Nanobody design against a DUF4224 domain-containing protein

The target was a DUF4224 domain-containing protein from Methylotenera sp., and the sequence used may represent one domain of it.

Target sequence: MSLFLAQTDLIQLTGYARKAKQCAQLSIMNIPYRVNVRGEPLVTIAYINGLKAEPIKTGWQSNLMAA

The binder was a 122-residue nanobody, with starting sequence: QVQLQESGGGLVQAGGSLRLSCAVSGSVFRIALSDWYRQAPGKQRELVASLTDSGYAEYADSVKGRFTITRDNAKNTVYLQMNSLKPEDTAVYYCHAMVQGYTTTLTADEYWGQGTQVTVSS

Predicted complex (target, then binder):
């Protein structure tokens, strides 16, 4: 049915309602997207579904994300 | 740290042109979004022009066809070319950017310049 994330999904994913900030954040997150003629980001649902298998992170991981 | 410094403002007669510059300095890996805002006395700050890192530009209706936003990535500098200026364009112009530093964070930090005054006389 839908091939792309809806606007509400994009707000959830990026934290921004403004399309230019959505694009900026998607670029920083290295999430592939295309831009339509109105400047709106298009992110496929298929790509997001592929991310569902991400490993669970725990508190024992000493990485840069653990402040 | 990242700092934004505007320059190029001043007094100009109606019909004239100015080019504003916004130098982005500090630990800058990528300028993910570049904006120009303006605020006239007694009015709310309004978005004037926006440029994404992919090159998509968008403008307020009141400036379309007269203003052009560009960026020189080698210099980390954002420009606003303002042509056919009108007294209504009189405002303080602010540079705004979403900037990714050299850290491994997955979020941008937003930065504002101090503003530069543009005054258009009739």
């Amino acid at each position: 049915m839908s091939l792309f994330l809806a606007q509400t999904d994009l707000i959830q994913l990026t934290g921004y309602a403004r399309k230019a900030k959505q694009c900026a954040q998607l670029s920083i997150m290295n999430i592939p997207y295309r831009v339509n003629v109105r400047g709106e980001p298009l992110v496929t649902i298929a790509y997001i579904n592929g991310l569902k298998a991400e490993p669970i992170k725990t508190g024992w991981q000493s990485n840069l994300m653990a402040a | 740290q990242v700092q934004l410094q505007e320059s190029g403002g001043g007094l100009v007669q109606a019909g004239g042109s100015l080019r504003l510059s916004c130098a982005v300095s500090g630990s800058v890996f990528r300028i993910a979004l570049s904006d120009w805002y303006r605020q006239a006395p007694g009015k709310q700050r309004e978005l004037v022009a926006s440029l994404t890192d992919s090159g998509y530009a968008e403008y307020a209706d009141s400036v379309k066809g007269r203003f052009t936003i560009t960026r020189d990535n080698a210099k980390n500098t954002v420009y606003l070319q303002m042509n056919s200026l009108k007294p209504e364009d009189t405002a303080v112009y602010y540079c705004h950017a979403m900037v990714q530093g050299y850290t491994t964070t997955l979020t941008a930090d937003e930065y504002w310049g101090q503003g530069t005054q543009v005054t258009v006389s009739s």

The site centred on a target helix running from Lys19 to Met29, flanked by Tyr16 and Arg18 at one end and a strand-and-loop segment extending to Gly39 at the other. Numbering is sequential along each chain, not an antibody scheme. All structures and outcomes here were computed, and none was measured experimentally. Each step made substitutions in the best binder so far, called the parent, and was compared with it.

1. The first step combined R30P, D35F and Y56S. Binder Arg30 had hydrogen-bonded to the backbone of target Ser27, Asp35 had formed a salt bridge with target Arg18, and Tyr56 had lain against target Arg38 and Gly39, bonding to the Arg38 backbone. Computed binding went down sharply, and the parent was kept. No reliable pose emerged, perhaps because several polar anchors were removed together.

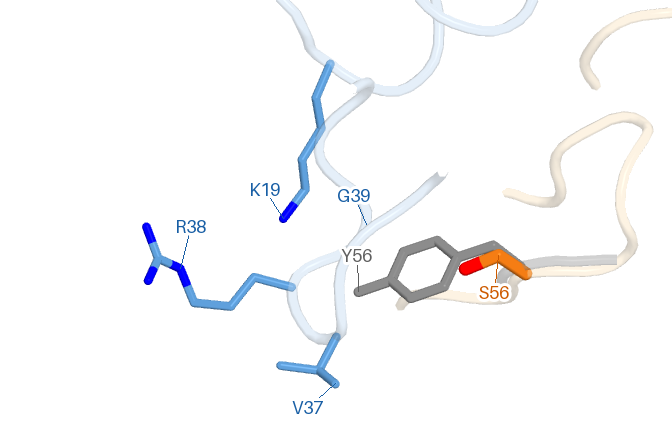
Y56S overlaid on the parent's pose near target Lys19, Val37, Arg38 and Gly39, with the old side chain gray, the new one orange and target residues blue. Here and below, any dashes link polar atoms that lie close in one sampled model; the discussion ignores those that don't recur across predictions.

2. L106G and A108G trimmed CDR3, where Leu106 had bonded through its backbone to target Gln25 and Ala108 had only grazed target Gln25 and Ile28. The pair was expected to enhance affinity and became the parent. Both glycines made backbone hydrogen bonds to Gln25. Their small size and flexibility may have let the main chain approach more closely.

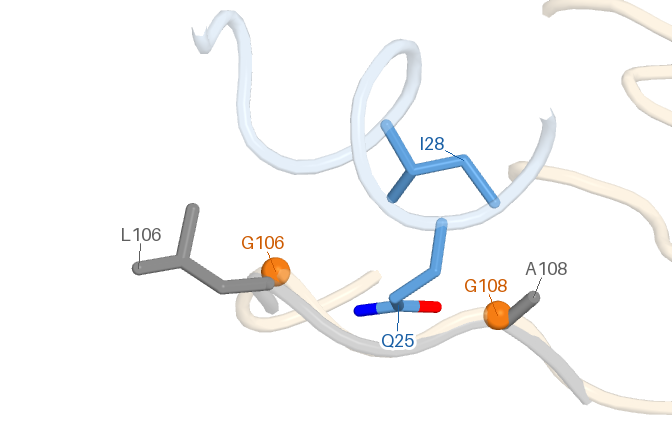
L106G and A108G beside target Gln25 and Ile28, with the old binder overlaid on the new pose.

3. R30L and Y56R replaced the binder residues that had bonded to the backbones of target Ser27 and Arg38. Computed binding fell steeply, and the variant was dropped. It could not be placed with confidence. Leucine has no side-chain hydrogen-bond donor, and arginine may have been repelled by target Lys19 and Arg38, but these effects were not separated.

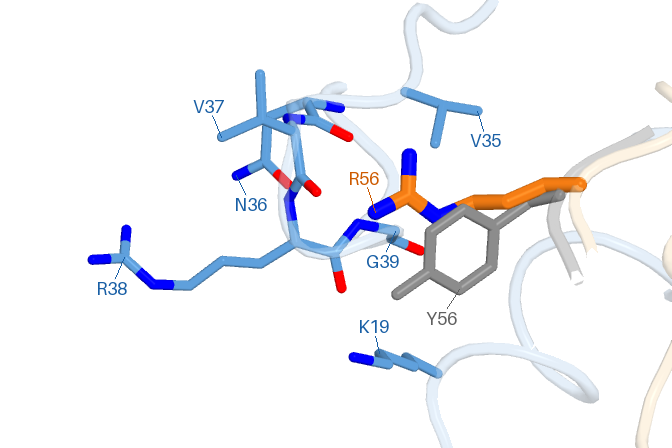
Y56R overlaid on the parent's pose near target Lys19 and Val35 through Gly39.

4. T52I altered a CDR2 residue that had rested on target Ala20. Computed binding went up, and the substitution was carried forward. Ile52 reached target Cys23 as well as Ala20, and binder Tyr56 gained contact with target Val35, although binder Ser50 lost its hydrogen bond to target Arg18. Exchanging a hydroxyl for more hydrocarbon probably suited this nonpolar patch.

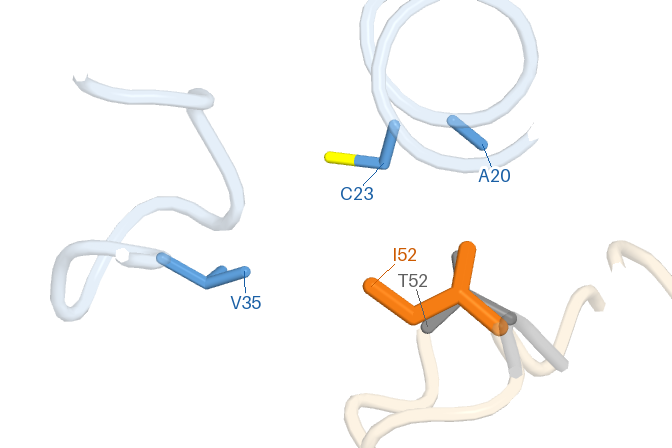
T52I with target Ala20, Cys23 and Val35.

5. T107Y enlarged a CDR3 residue that had brushed target Gln25 and Ile28. Predicted affinity was essentially unchanged, so the parent stayed. The tyrosine only skimmed Ile28, suggesting that its ring found little surface to cover.

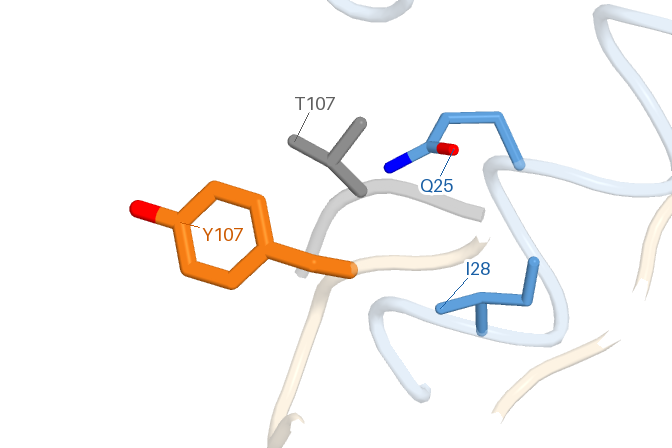
T107Y near target Gln25 and Ile28.

6. R30N, D35Y and G106I changed the binder's partners for the target's Ser27 backbone, Arg18 and Gln25, respectively. Together they were expected to reduce affinity greatly and were discarded. With no dependable pose, the cause remained uncertain. Candidates included asparagine's shorter reach, the missing charge opposite Arg18 and a branched side chain restricting CDR3.

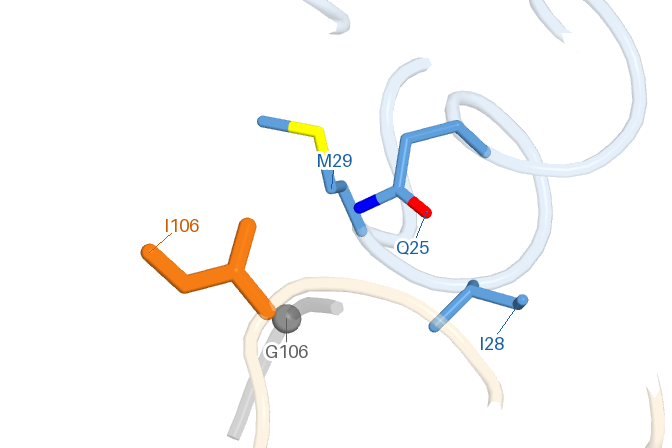
G106I overlaid on the parent's pose near target Gln25, Ile28 and Met29.

7. A32G and E58D each shortened a side chain. Binder Ala32 had fitted against target Ala24 and Ile28, while Glu58 had paired with target Lys19. Computed binding went down, and neither was retained. Asp58 preserved the salt bridge, but Gly32 made only faint contact with Ala24. The missing methyl group was the more visible explanation, though it was not tested alone.

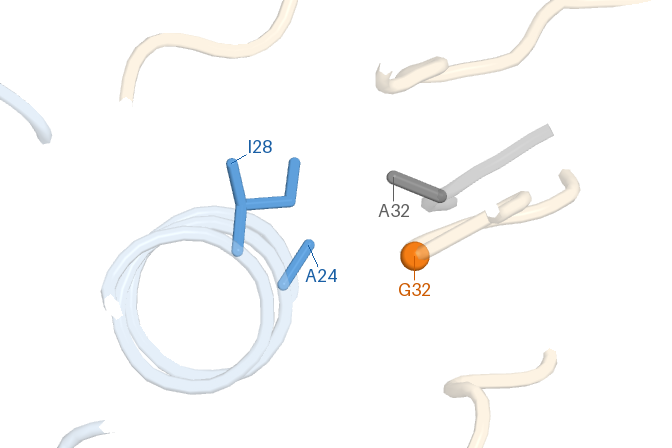
A32G beside target Ala24 and Ile28.

8. This step paired S50E with E110S. Binder Ser50 had lain at the fringe of target Arg18 and Ala20, whereas Glu110 had hydrogen-bonded to target Tyr16 and formed a salt bridge with target Lys21. The variant was expected to reduce affinity and was set aside. Glu50 gained a salt bridge to Arg18 and packing on Ala20, and binder Arg30 bonded to target Asn30, but Ser110 made no lasting contact. An extra acid at Arg18, already served by binder Asp35, may have been worth less than the one lost at Lys21.

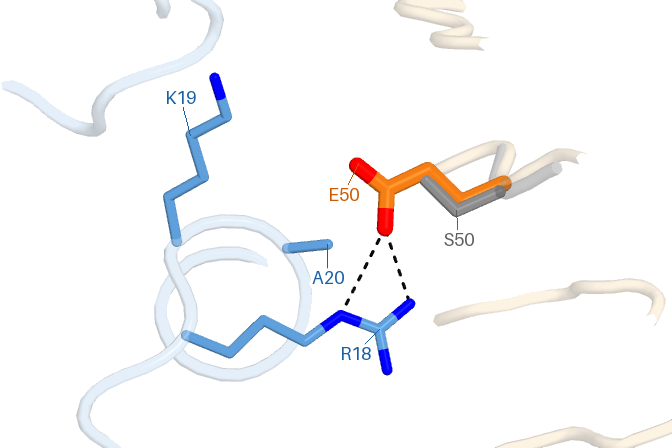
S50E with target Arg18, Lys19 and Ala20.

9. R30L, L33H and Y56L came next. Binder Arg30 had bonded to target Ser27, Leu33 had covered target Ala20 and Lys21, and Tyr56 now lay on target Val35 and Gly39. Computed binding went down by a wide margin, leaving the parent in place. The pose was unresolved. Besides the loss of the arginine and the tyrosine ring, a polar histidine may have fitted poorly against the helix.

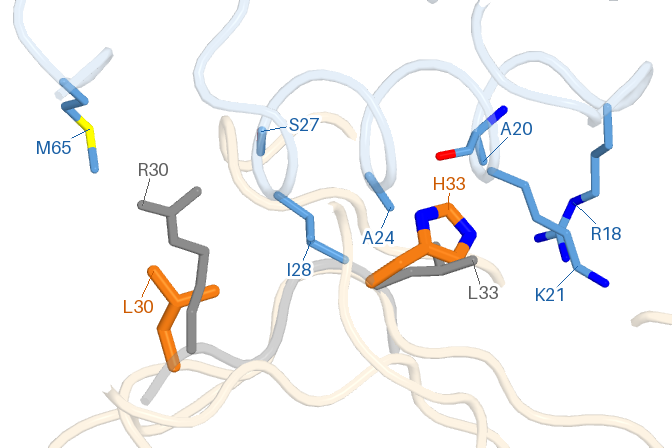
R30L and L33H overlaid on the parent's pose near target Ala20, Lys21, Ala24, Ser27 and Ile28.

10. I52L reshaped the binder side chain on target Ala20 and Cys23, while T104V changed a CDR3 residue with no persistent target contact. Computed binding went down, and the parent was kept. Leu52 additionally touched target Ala24 and Val104 remained unengaged, but a hydrogen bond from binder Asp53 to target Ser27 disappeared. Leucine's different branching may have displaced CDR2, although an indirect effect of Val104 could not be excluded.

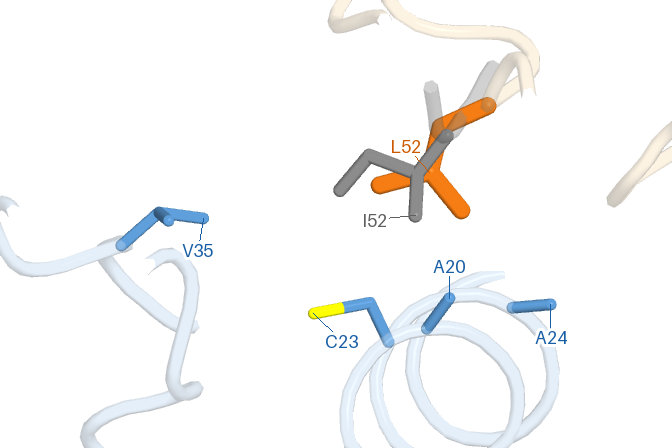
I52L with target Ala20, Cys23, Ala24 and Val35.

11. S54N modified a CDR2 residue in marginal contact with target Val35. Computed binding held about level, and the substitution was not adopted. Asn54 grazed target Tyr33 and Val35, and binder Ser50 regained its bond to target Arg18. These small adjustments apparently added little.

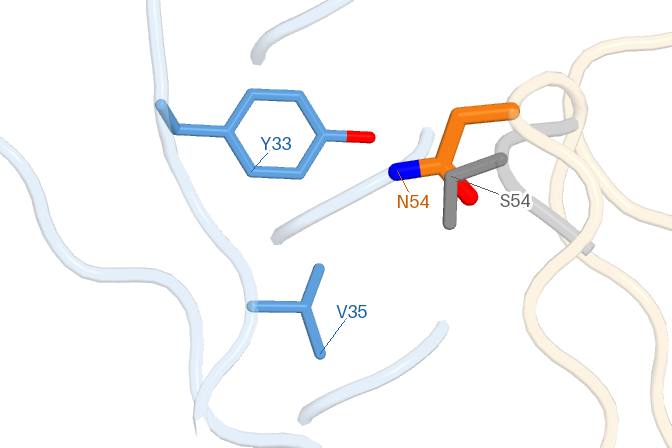
S54N near target Tyr33 and Val35.

12. G106N and G108A put side chains on the CDR3 glycines whose backbones had bonded to target Gln25. This was expected to reduce affinity, so both glycines stayed. Asn106 kept its bond and reached target Met29, but Ala108 lost its own, only brushing target Tyr16, Gln25 and Ile28. As in step 2, the bond from position 108 seemed to depend on glycine.

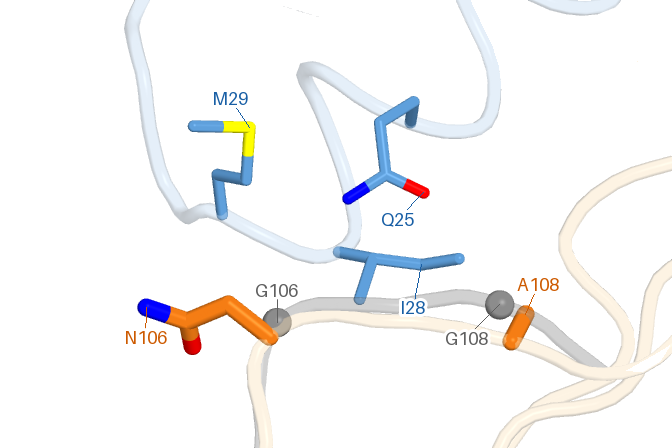
G106N and G108A beside target Gln25, Ile28 and Met29.

13. Y56L and Q100N replaced binder Tyr56, on target Val35 and Gly39, and Gln100, on target Ile28. Computed binding declined, and the pair was rejected. Asn100 still met Ile28, but Leu56 scarcely reached its partners, and the bond between binder Asp53 and target Ser27 was lost. A flat ring probably covered this surface better. Because a pose survived here, Y56L alone was unlikely to explain step 9.

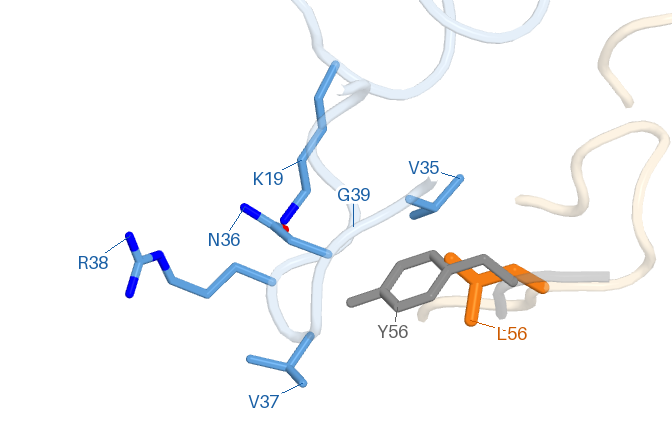
Y56L near target Lys19 and Val35 through Gly39.

14. L33R, D53S and Y56F changed the binder residues contacting target Ala20 and Lys21, Ser27, and Val35 and Gly39, respectively. They were expected to reduce affinity severely and were not kept. No convincing pose was found. An arginine near target Arg18 and Lys21 could have caused repulsion, but the shortened residue 53 and missing tyrosine hydroxyl might also have contributed.

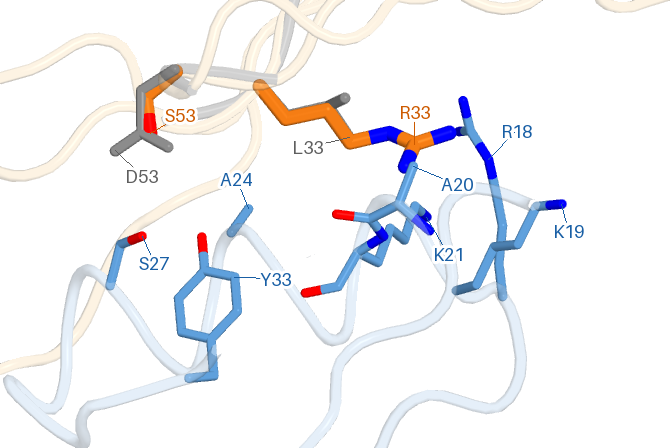
L33R and D53S overlaid on the parent's pose near target Arg18, Ala20, Lys21, Ala24 and Ser27.

15. E58Y and G108I replaced the binder acid paired with target Lys19 and a glycine bonded to target Gln25. Computed binding dropped heavily, and the parent remained. Tyr58 packed against target Lys19, Ala20 and Gly39 and bonded to the Gly39 backbone, while Ile108 met target Ile28. Binder Arg30, Ser50 and Tyr56 also gained contacts. All this apparently failed to offset the lost salt bridge and Gln25 bond, though the contacts did not account for so large a fall.

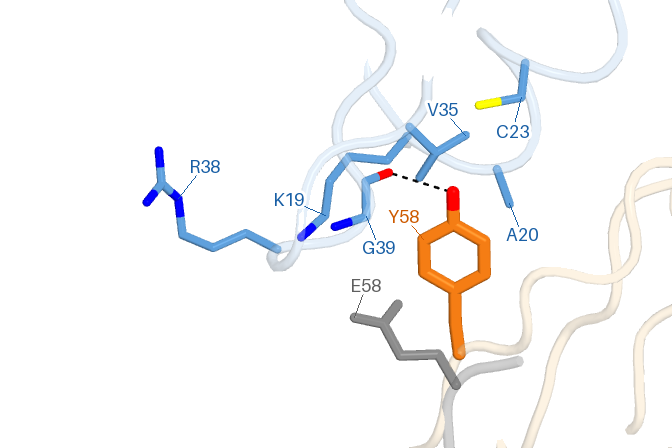
E58Y with target Lys19, Ala20, Cys23, Val35, Arg38 and Gly39.

16. M98Y, D109T and E110D all lay in CDR3. Met98 had packed against target Tyr16, Lys21 and Ala24, Asp109 had made no stable contact, and Glu110 had engaged target Tyr16 and Lys21. Computed binding went up, making this the parent. Tyr98 kept the methionine's packing, extended it to target Ile28 and hydrogen-bonded to Tyr16 and Gln25. Asp110 retained only the Lys21 salt bridge, and Thr109 stayed unengaged. Binder Tyr37 and Leu47 lost contact with target Arg18, as did binder Asp53 with target Ser27. Tyrosine's ring and hydroxyl plausibly suited this partly polar surface, but no substitution was isolated.

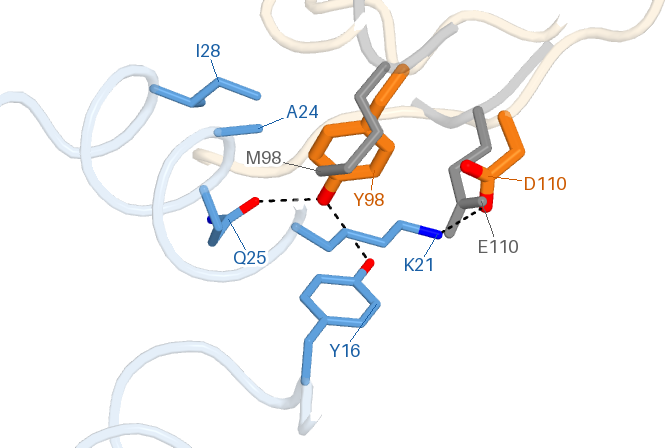
M98Y and E110D with target Tyr16, Lys21, Ala24, Gln25 and Ile28.

17. T107I altered a binder residue that had lightly touched target Tyr16, Gln25 and Ile28. It was expected to leave affinity much the same and was not carried forward. Ile107 only skimmed Gln25 and Ile28, while binder Tyr98 added packing on Gln25. As in step 5, position 107 seemed too peripheral to matter much.

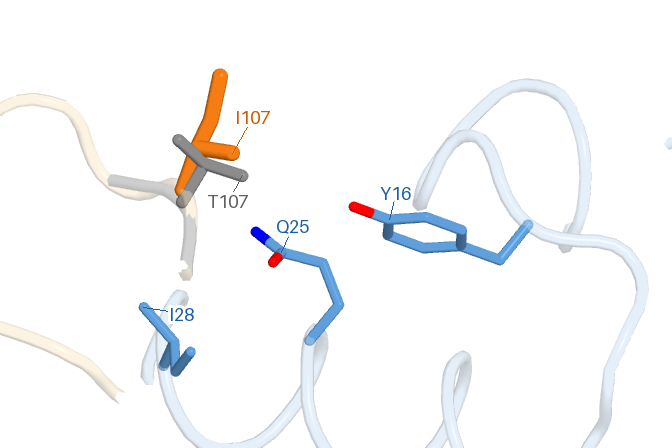
T107I near target Tyr16, Gln25 and Ile28.

18. L33M, D35I and Y56D were combined. Binder Leu33 had covered target Ala20 and Lys21, Asp35 had paired with target Arg18, and Tyr56 had lain on target Val35 and Gly39, now bonding to the Gly39 backbone. Computed binding went far down, and the parent stood. The pose was again indeterminate. Losing both the salt bridge and the aromatic ring was a plausible cause, with methionine's part unknown.

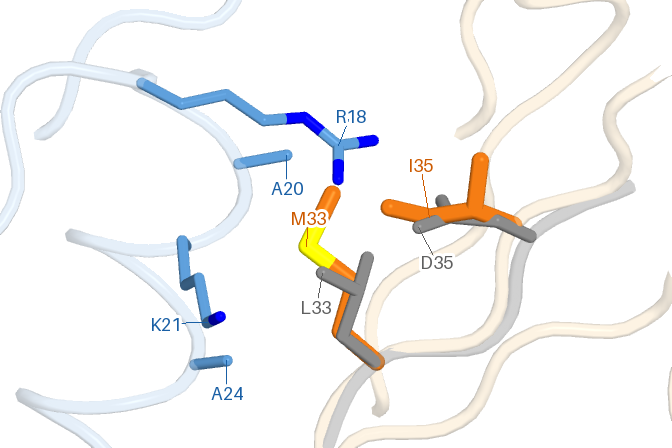
L33M and D35I overlaid on the parent's pose near target Arg18, Ala20, Lys21 and Ala24.

The best design came from step 16 and carried T52I, M98Y, L106G, A108G, D109T and E110D. It was expected to enhance affinity greatly over the starting nanobody, with moderate confidence in the modelled interface.

Final sequence: QVQLQESGGGLVQAGGSLRLSCAVSGSVFRIALSDWYRQAPGKQRELVASLIDSGYAEYADSVKGRFTITRDNAKNTVYLQMNSLKPEDTAVYYCHAYVQGYTTTGTGTDYWGQGTQVTVSS

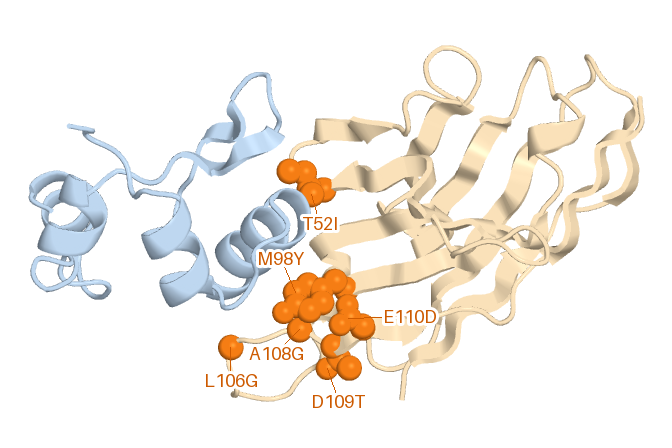
The final complex, with the target pale blue, the binder pale orange and side chains that differ from the start shown as orange spheres.

The predictions favored a binder that covered the target helix with nonpolar side chains and met its positive charges with acids. Binder Asp35, Glu58 and Asp110 paired with target Arg18, Lys19 and Lys21, respectively. Binder Ala32, Leu33, Ile52 and Gln100 packed along the helix, with isoleucine at 52 the only gain traced to a single substitution. Tyrosines suited binder position 98, between target Tyr16 and Ile28, and position 56, over target Val35 and Gly39. Binder Arg30 held the target Ser27 backbone. Glycines were preferred at binder positions 106 and 108 beside target Gln25, although only Gly106 clearly retained its bond in the final model.

The predictions disfavored removing those acids, placing arginine near the target's basic residues, shrinking binder Ala32 or Tyr56, and adding side chains to the two glycines. Every variant that changed binder Arg30, Leu33 or Asp35 lost a reliable pose, but all carried other substitutions, so these cautions rested on combinations. Larger side chains at binder positions 54 and 107 offered no predicted benefit, and extra contacts elsewhere did not ensure better computed binding when a salt bridge or backbone hydrogen bond was given up.